# Side-chain substitutions in a minibinder against a bacterial putative restriction endonuclease domain-containing protein

A surface that mixes charged and nonpolar groups poses a chemical problem: a binder must cover the nonpolar parts while leaving each charge with water or a suitable partner. The site examined here, on a bacterial putative restriction endonuclease domain-containing protein, spanned a helix and neighbouring strands bearing arginines, acidic residues, alanines and aromatic rings.

Target sequence: MAQKETALHPESSGRGNPEAPSRRLTYEEFLEWCDEDTLAEWIDGEVIMSSPASLRHQELSRFLTQLLGVYVQEKNLGVVVAAPFQMKTGPELPGRQPDLLFVSREHLDRLKGTFLEGPADLVVEIVSPESRQRDRGEKYAEYEAGGVREYWLLDPEEERADFFFLGSDGRYDRLHPNAQGVYVSQTVPGFWIEVGLLWRRPFPSLLELQRKLGLSE

Starting sequence of the 65-residue minibinder: MSEFEIMKDAIKSVLKFLEKSKTPKEKKMYKNALESFMNQAKRHLSDEEVEELRKIVEEGLKKVQ

Here is the predicted structure of the unmutated complex.
Amino acid sequence: MAQKETALHPESSGRGNPEAPSRRLTYEEFLEWCDEDTLAEWIDGEVIMSSPASLRHQELSRFLTQLLGVYVQEKNLGVVVAAPFQMKTGPELPGRQPDLLFVSREHLDRLKGTFLEGPADLVVEIVSPESRQRDRGEKYAEYEAGGVREYWLLDPEEERADFFFLGSDGRYDRLHPNAQGVYVSQTVPGFWIEVGLLWRRPFPSLLELQRKLGLSE
Amino acid sequence: MSEFEIMKDAIKSVLKFLEKSKTPKEKKMYKNALESFMNQAKRHLSDEEVEELRKIVEEGLKKVQ
């Protein structure tokens, strides 16, 4: 049986390559260095590698991707993309890899083949103990300045969710669930979630939640 | 964690990045975030907690001039 040779780049096949480049890269060089499996961000020329996500993190990420992704698709509202996928919110801002992002139909021109050029309309970060300060500190500042309209911080270990929405003054306001613990998205029309469900194991039925959101009978 | 502790940690993280920032635009971005945090603190924390955070921010800003 003959073997066909079809390797693009042996080094580019580096699934989860643990070593960052030894020199500063432009963002374009960084994108070329990354492949679909690379867990990394880019800050002022430096590549910052990430560890694979925990099971708890992946369970929450998958649940939200499925729920939001189907809702957005069925309502024809735009596109939902999960990590790994790069976002460059502005030319002078870091390159980030959010856990989940939503790009509305009016902003689909920002979606390039390998990255989002400009802010997502919604970013979700699922917090881990080692990322907690970064997600609440410098990422918050970067997303605010870059124009990310809605920013969710979900901390499954603390069972805490924070929701931020960009006001007309360019500053985030913190929004709260209503008295029933329901948060209503400001950028995904008609989408809501009962925050307490984010911490349940097992997660509730996706089919039942989709029905409550008006997707199916 | 209490709301105060969460906000204090966020402020300290941004102050660390402000201290390391290299351009006026980066510095403005972090200063804007600090202002946003203080506005949120005024809505959610006691006057004593807000004053403590204000002192932390003021001390951090002195390092950057």
């Amino acid at each position: 049986m003959a073997q066909k040779e079809t390797a693009l780049h042996p080094e580019s096949s580096g699934r989860g390559n643990p070593e960052a480049p030894s020199r500063r890269l432009t963002y374009e060089e960084f994108l070329e260095w990354c492949d679909e499996d690379t867990l990394a961000e880019w800050i002022d020329g430096e590549v910052i590698m990430s560890s694979p996500a925990s099971l708890r993190h992946q369970e929450l990420s998958r649940f939200l991707t499925q729920l939001l992704g189907v809702y957005v698709q069925e309502k024809n509202l735009g596109v939902v993309v999960a990590a790994p996928f790069q976002m460059k919110t502005g030319p002078e801002l870091p390159g980030r890899q959010p856990d989940l992002l939503f790009v509305s139909r009016e902003h689909l021109d920002r979606l390039k083949g390998t990255f989002l050029e400009g802010p997502a309309d919604l970013v979700v970060e699922i917090v881990s103990p080692e990322s907690r300060q970064r997600d609440r500190g410098e990422k918050y500042a970067e997303y605010e300045a870059g124009g990310v309209r809605e920013y969710w911080l979900l901390d499954p270990e603390e069972e805490r969710a924070d929701f931020f929405f960009l006001g007309s003054d360019g500053r985030y306001d913190r929004l709260h669930p209503n008295a029933q613990g329901v948060y209503v998205s400001q950028t995904v029309p008609g989408f809501w979630i009962e925050v307490g469900l984010l911490w349940r194991r097992p997660f509730p039925s996706l089919l039942e939640l989709q029905r409550k959101l008006g997707l199916s009978e | 964690m209490s709301e105060f502790e969460i906000m204090k940690d966020a402020i300290k993280s941004v102050l660390k990045f402000l201290e390391k920032s290299k351009t006026p635009k980066e510095k403005k971005m972090y200063k804007n975030a600090l202002e946003s945090f203080m506005n949120q603190a005024k809505r959610h924390l006691s006057d004593e907690e807000v004053e403590e955070l204000r002192k932390i921010v003021e001390e951090g800003l002195k390092k950057v001039q």

All structures and binding effects described here were predicted by computation, and none was measured. A script chose the substitutions and applied them to the parent sequence, meaning the best design at that point.

## The first helix and flanking charges

The first mutant carried arginine in place of binder Met1 and aspartate in place of Phe17. Met1 had grazed target Arg132 and Glu158, and Phe17 had rested against target Glu138. The mutant came out far behind in the prediction. Arg1 formed a salt bridge with Glu158 but lay near Arg132, while Asp17, though hydrogen-bonded to the Glu138 backbone, approached that residue's negative charge. Either repulsion could have contributed.

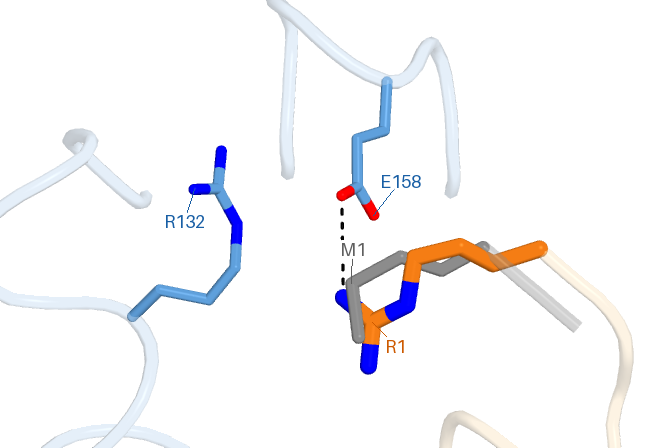
Arginine (orange) in place of binder Met1 (gray), with target Arg132 and Glu158 in blue. Each close-up shows one of several predicted models, with close polar atoms joined by dashes; some don't hold up in repeat predictions, and the text doesn't count them.

Arginine was next introduced in place of both Glu3 and Lys25. Glu3 had formed salt bridges with target Arg160 and Arg174, and Lys25 with target Glu92. By the model, this mutant was much less likely to bind. It could not be placed reliably on the target, although a positive charge facing two arginines was a plausible liability.

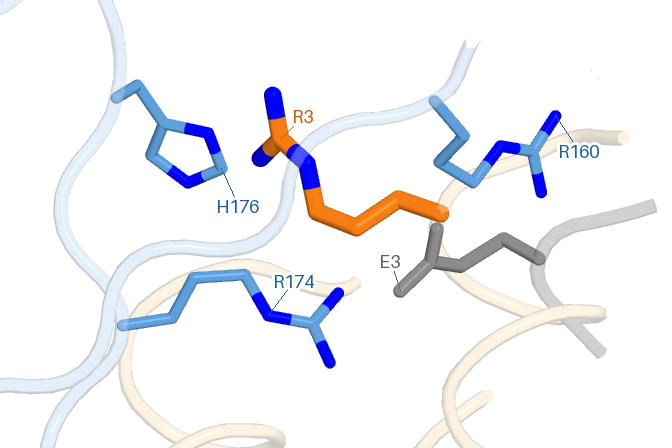
Arginine in place of binder Glu3, with target Arg160, Arg174 and His176.

Tryptophan in place of Phe17 and histidine in place of Asn32 altered a ring lying on target Glu138 and an amide hydrogen-bonded to target Arg171. The prediction was essentially unchanged, and neither was retained. Trp17 reached target Ile43 and hydrogen-bonded to Glu138, while His32 kept Arg171 and added target Glu144 and the Gly170 backbone. These extra contacts brought no evident benefit.

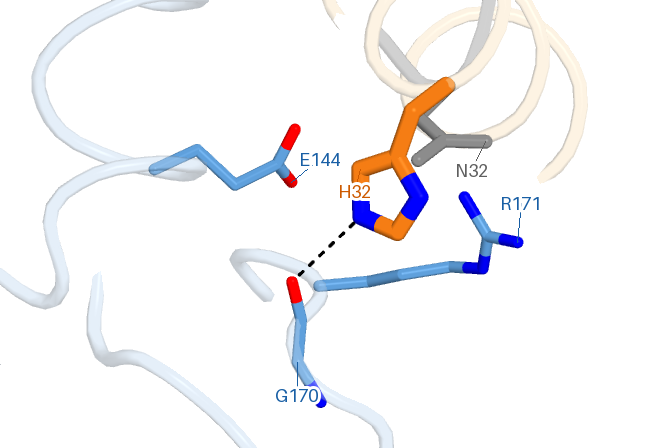
Histidine in place of binder Asn32, with target Glu144, Gly170 and Arg171.

## The face of the target helix

Glutamine in place of Glu3, the partner of target Arg160 and Arg174, accompanied tyrosine in place of Ala33, which had sat against target Ala141. This mutant was expected to be a much weaker binder. No dependable complex emerged. A bulky ring may not have fitted where two alanines had met, but the loss of charge was not tested separately.

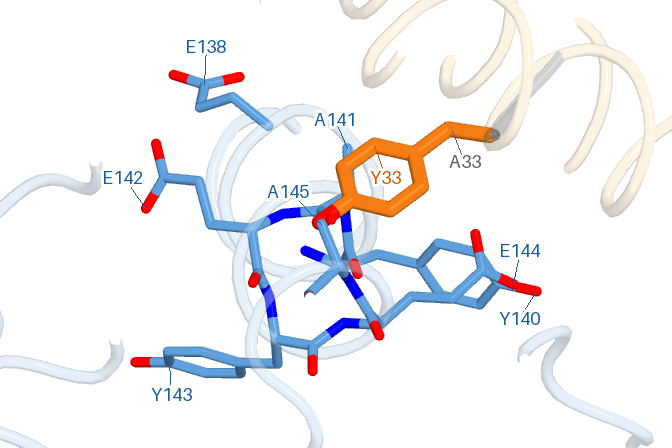
Tyrosine in place of binder Ala33, overlaid on the earlier design's pose, with target Tyr140, Ala141, Glu144 and their neighbours.

Another mutant had glutamine in place of Met1, which had lightly contacted target Arg132 and Glu158, and tyrosine in place of Phe37, which had leaned on target Tyr140. The modelled interface improved greatly, and this became the parent sequence. Gln1 made no persistent contact. Tyr37 preserved the Tyr140 packing and added a hydrogen bond to the backbone of target Arg136. Its hydroxyl was therefore the likelier source of the gain, though the substitutions were not separated.

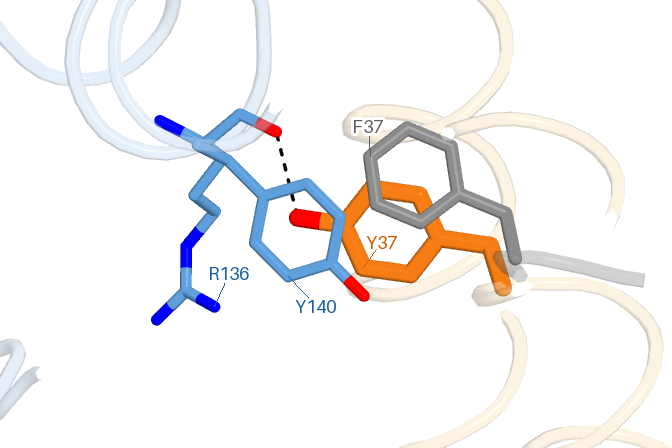
Tyrosine in place of binder Phe37, with target Arg136 and Tyr140.

On this parent, tryptophan was put in place of Ala10, which had touched target Arg136, and asparagine in place of Lys25, the salt-bridge partner of target Glu92. The mutant came out level in the prediction and was set aside. Trp10 spread across target Arg136, Arg160, Asp162, Phe164 and Arg174, whereas Asn25 had no stable partner. Added packing may have offset the lost ion pair, or both may have mattered little.

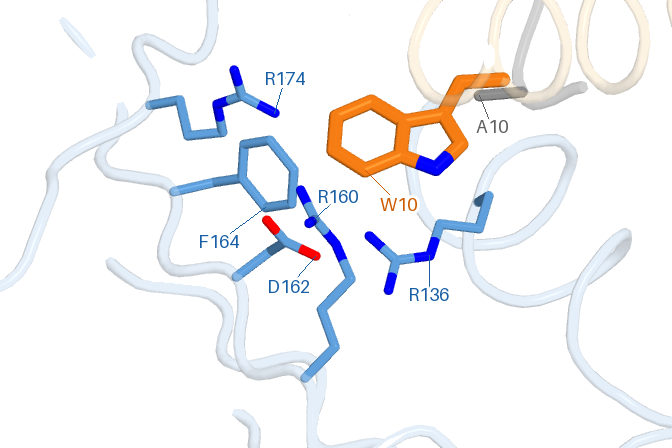
Tryptophan in place of binder Ala10, with target Arg136, Arg160, Asp162, Phe164 and Arg174.

Glutamine in place of Ile6 was paired with glutamate in place of Ala33. Ile6 had lain against target Arg160, and Ala33 against target Tyr140 and Ala141. The modelled interface deteriorated sharply. The binder adopted a different pose, with Gln6 at target His176 and Glu33 salt-bridged to target Arg160 and Arg174. This suggested that the close approach between helices could not accommodate a larger, charged side chain.

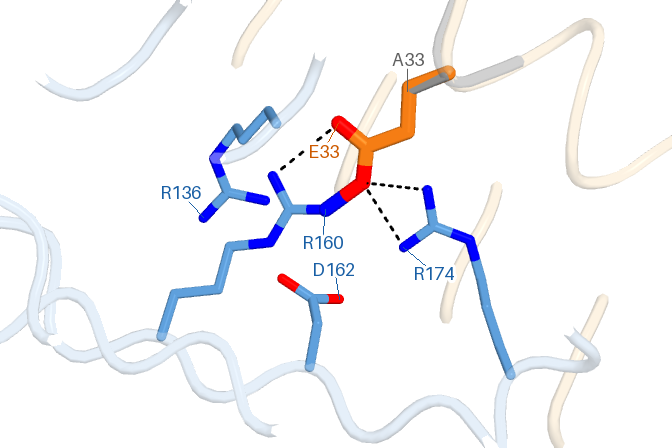
Glutamate in place of binder Ala33, with the old binder overlaid on the new pose beside target Arg136, Arg160, Asp162 and Arg174.

## The target loop and aromatic contacts

Valine in place of Glu3 and arginine in place of Lys25 changed the residues paired with target Arg160 and Arg174 and with target Glu92, respectively. By the model, binding was about as likely as before, and the parent sequence stood. Val3 only brushed Arg160, Arg25 maintained the Glu92 bridge, and binder Gln40 gained a hydrogen bond to Arg174. The Glu3 bridges thus appeared dispensable here, and the earlier double-arginine result more probably reflected repulsion at position 3.

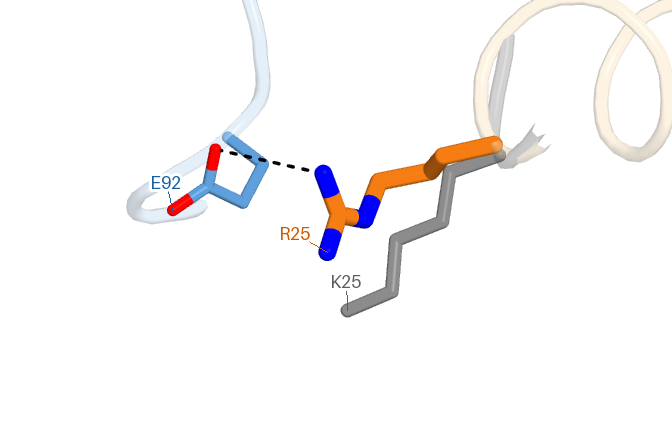
Arginine in place of binder Lys25, with target Glu92.

The next mutant had leucine in place of Met29 and phenylalanine in place of Tyr37. Met29 had covered target Ala141, Glu142 and Ala145, while Tyr37 had engaged target Tyr140 and the Arg136 backbone. A much weaker binder was predicted. Leu29 exchanged Glu142 for target Leu93, and Phe37 kept Tyr140 but lacked the hydrogen bond. This supported a role for the hydroxyl without excluding a cost from leucine.

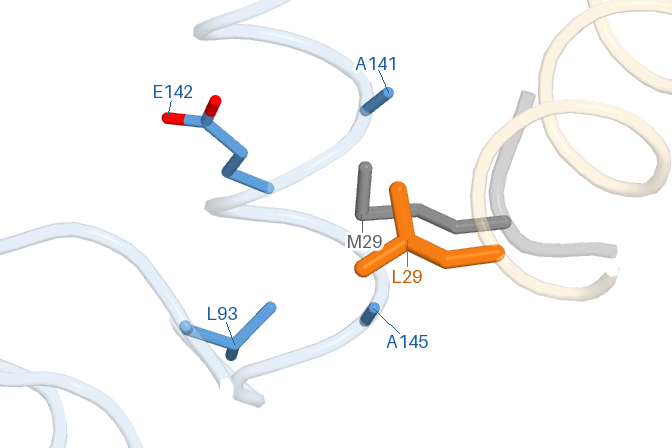
Leucine in place of binder Met29, with target Leu93, Ala141, Glu142 and Ala145.

Histidine in place of Lys25 came with valine in place of Tyr37, altering the partners of target Glu92 and of target Arg136 and Tyr140. The prediction put this mutant far behind. His25 still touched Glu92 and Val37 still touched Tyr140, but the salt bridge and backbone hydrogen bond were gone. Packing alone apparently did not replace them.

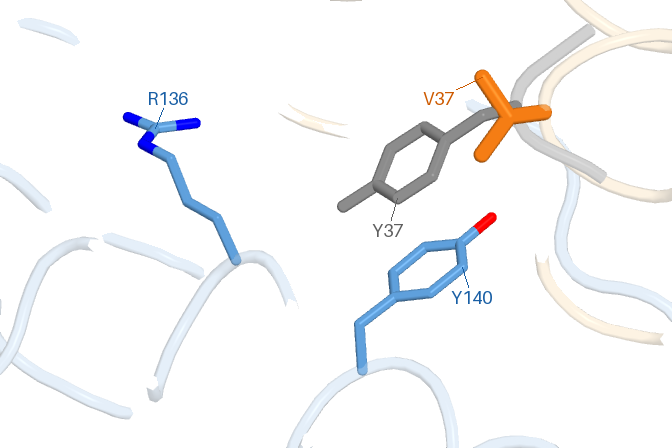
Valine in place of binder Tyr37, with target Arg136 and Tyr140.

Valine in place of Ile6 was combined with tyrosine in place of Phe17. Ile6 had contacted target Arg160, and Phe17 target Arg134 and Glu138. This mutant was expected to be a stronger binder and became the parent sequence. Val6 touched target Arg136 as well as Arg160, while Tyr17 retained only Glu138. A shorter aliphatic group and a more polar ring may have suited these charged surroundings, but the contacts did not clearly explain the gain.

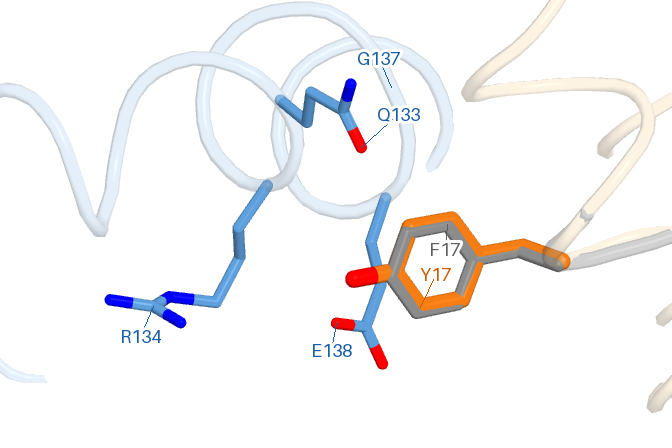
Tyrosine in place of binder Phe17, with target Gln133, Arg134, Gly137 and Glu138.

The new parent received asparagine in place of Lys25, which had bridged to target Glu92, and histidine in place of Tyr30, which had rested on target Ala141. Binding became much less likely, by the model. Asn25 scarcely reached Glu92 and His30 stayed on Ala141, while binder Val6 lost target Arg136 and binder Ser36 lost its hydrogen bond to target Tyr140. The earlier tolerance of Asn25 pointed toward His30, although Trp10 might have masked a cost in that mutant.

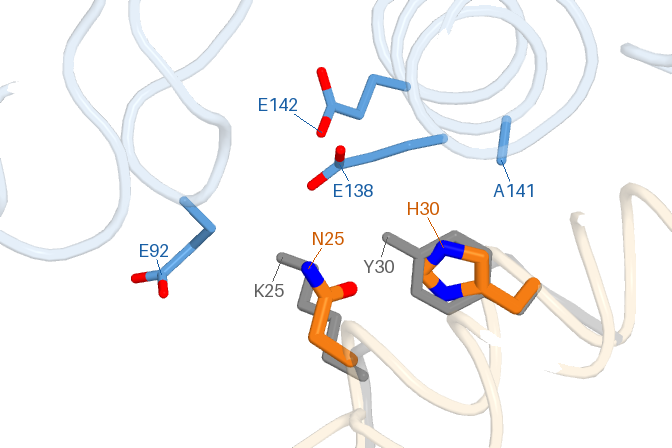
Histidine in place of binder Tyr30 and asparagine in place of Lys25, with target Glu92, Glu138, Ala141 and Glu142.

## The target strands and adjoining helix

Aspartate in place of Glu3 was tested with glutamate in place of Tyr37. Glu3 had paired with target Arg160 and Arg174, and Tyr37 had contacted target Tyr140, Phe164 and the Arg136 backbone. The modelled interface neither improved nor deteriorated appreciably, and the parent was kept. Asp3 retained Arg160 and hydrogen-bonded to target His176, though it neared target Asp162. Glu37 lay against Tyr140 and bridged to Arg174, suggesting that another polar interaction could stand in for the tyrosine's hydrogen bond.

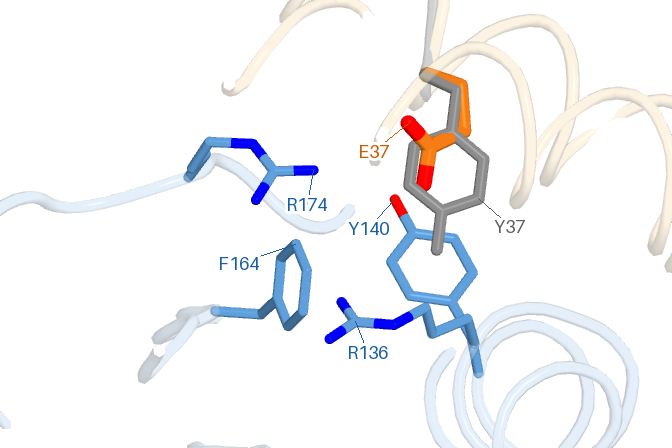
Glutamate in place of binder Tyr37, with target Arg136, Tyr140, Phe164 and Arg174.

Arginine in place of Lys16 and lysine in place of Glu35 changed a hydrogen-bond donor to target Gln133 and a salt-bridge partner of target Arg171. Predicted binding hardly moved, and neither was carried forward. Arg16 preserved the hydrogen bond, while Lys35 lay against Arg171 despite their like charges. The flexible lysine may have kept that repulsion small.

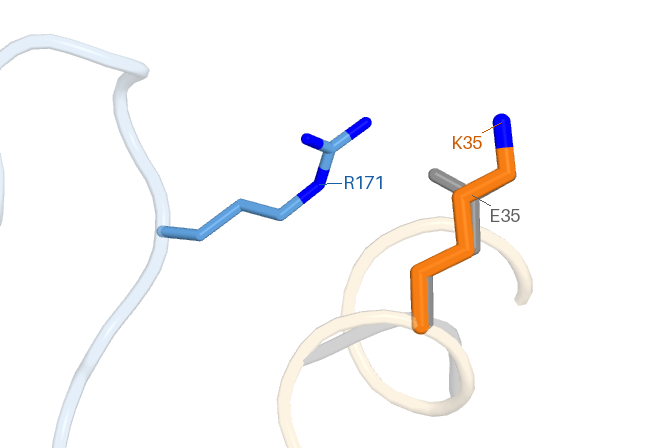
Lysine in place of binder Glu35, with target Arg171.

Threonine in place of Ser13 accompanied lysine in place of Ser36. Ser13 had hydrogen-bonded to the backbone of target Gln133, and Ser36 to target Tyr140 and Glu144 while touching target Arg171. The mutant fell far behind in the prediction. Its position on the target was uncertain. A long cation beside Arg171 may have disrupted a compact polar site, though crowding by threonine was also possible.

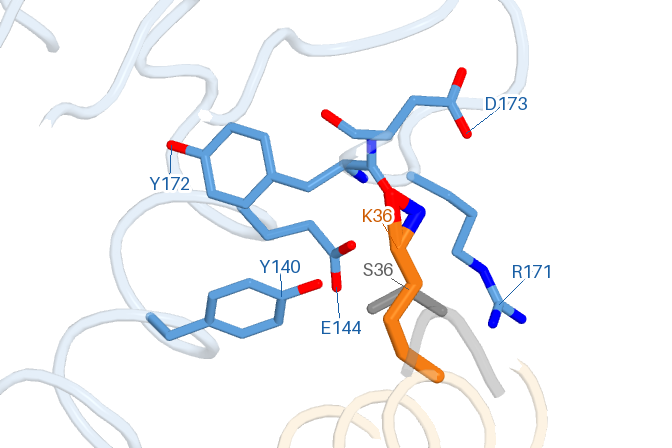
Lysine in place of binder Ser36, with target Tyr140, Glu144, Arg171, Tyr172 and Asp173.

Phenylalanine was put in place of Met29, which had spanned target Ala141, Glu142 and Ala145, and glycine in place of Asn32, which had engaged target Arg171. The result was expected to be a weaker binder. Phe29 touched target Leu93 and Ala145 but left Ala141 and Glu142, and Gly32 held Arg171 only through its backbone. The rigid ring may have fitted less closely, and glycine may have destabilized the binder helix.

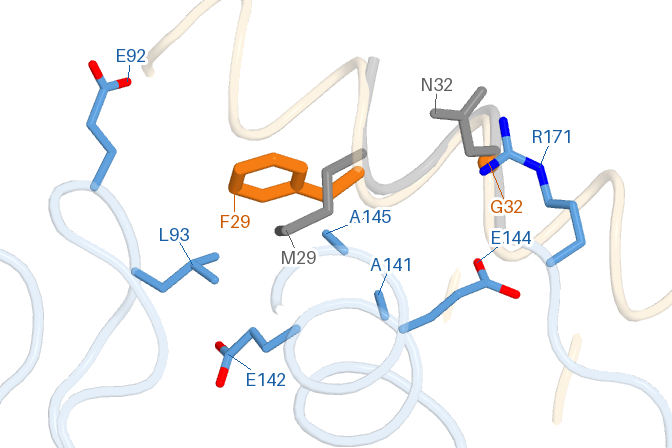
Phenylalanine in place of binder Met29 and glycine in place of Asn32, with target Leu93, Ala141, Glu142, Ala145 and Arg171.

Arginine in place of Met7 was paired with valine in place of Ala33. Met7 had skimmed target Arg174, and Ala33 had nestled against target Tyr140 and Ala141. By the model, this mutant was far less likely to bind. No reliable arrangement was found. As with tyrosine and glutamate, position 33 may have lacked room, although repulsion between Arg7 and Arg174 offered another explanation.

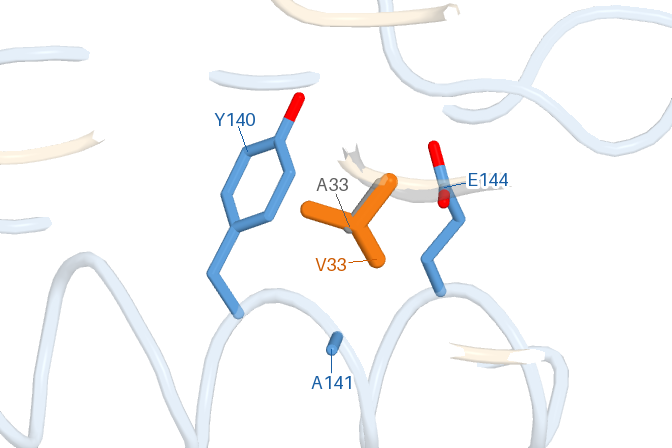
Valine in place of binder Ala33, overlaid on the earlier design's pose, with target Tyr140, Ala141 and Glu144.

Tyrosine was introduced in place of both Met7, in marginal contact with target Arg174, and Arg43, salt-bridged to target Asp173. The mutant came out about even in the prediction and was not adopted. Tyr7 hydrogen-bonded to Arg174 while Tyr43 found no lasting partner, so gain and loss may have cancelled.

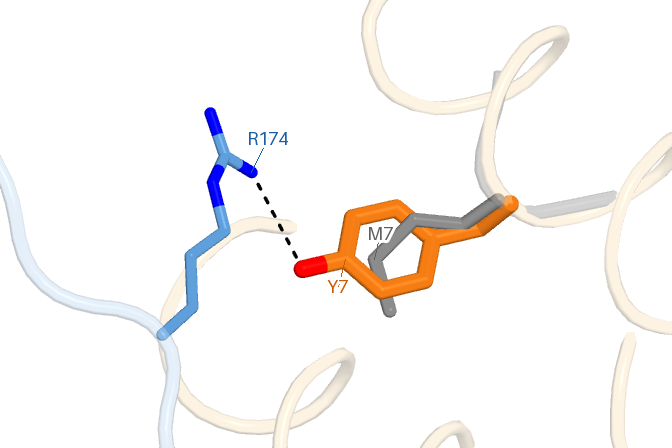
Tyrosine in place of binder Met7, with target Arg174.

## The whole interface

The best design carried Gln1, Val6, Tyr17 and Tyr37. It was expected to be a much stronger binder than the starting design, and its interface was modelled with confidence.

Final sequence: QSEFEVMKDAIKSVLKYLEKSKTPKEKKMYKNALESYMNQAKRHLSDEEVEELRKIVEEGLKKVQ

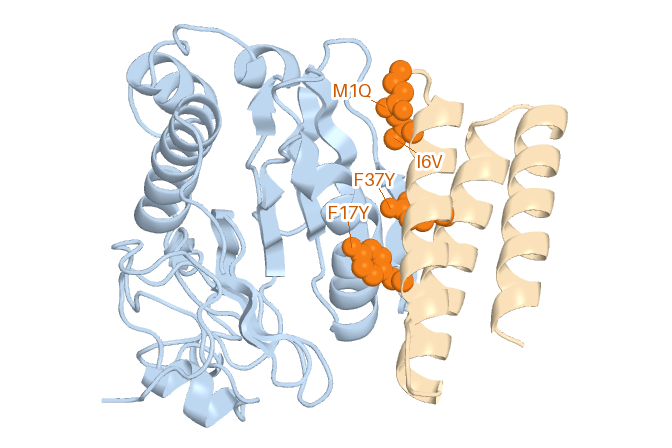
The final complex, with the target in pale blue, the binder in pale orange and side chains differing from the start as orange spheres.

Because substitutions came in pairs, the preferences of individual positions remained inferences. The predictions favored a side chain at binder position 37 that both lay against target Tyr140 and made a polar interaction: tyrosine to the target Arg136 backbone or, comparably, glutamate to target Arg174. Around it, they favored small Ala33 against target Ala141, compact Ser36 hydrogen-bonded to target Tyr140 and Glu144, and flexible Met29 and aromatic Tyr30 over the target helix. On the binder's first helix, Val6 and Tyr17 were preferred together.

Outlying salt bridges appeared more negotiable, since those of binder Glu3, Glu35 and Arg43 were each lost in a mutant without net predicted cost. Evidence at position 25 was mixed, leaving lysine or arginine the safer partner for target Glu92. The predictions disfavored mutants that enlarged binder positions 33 or 36, left position 37 purely nonpolar, put glycine at position 32, brought aspartate against target Glu138, or directed arginine toward the target's own arginines.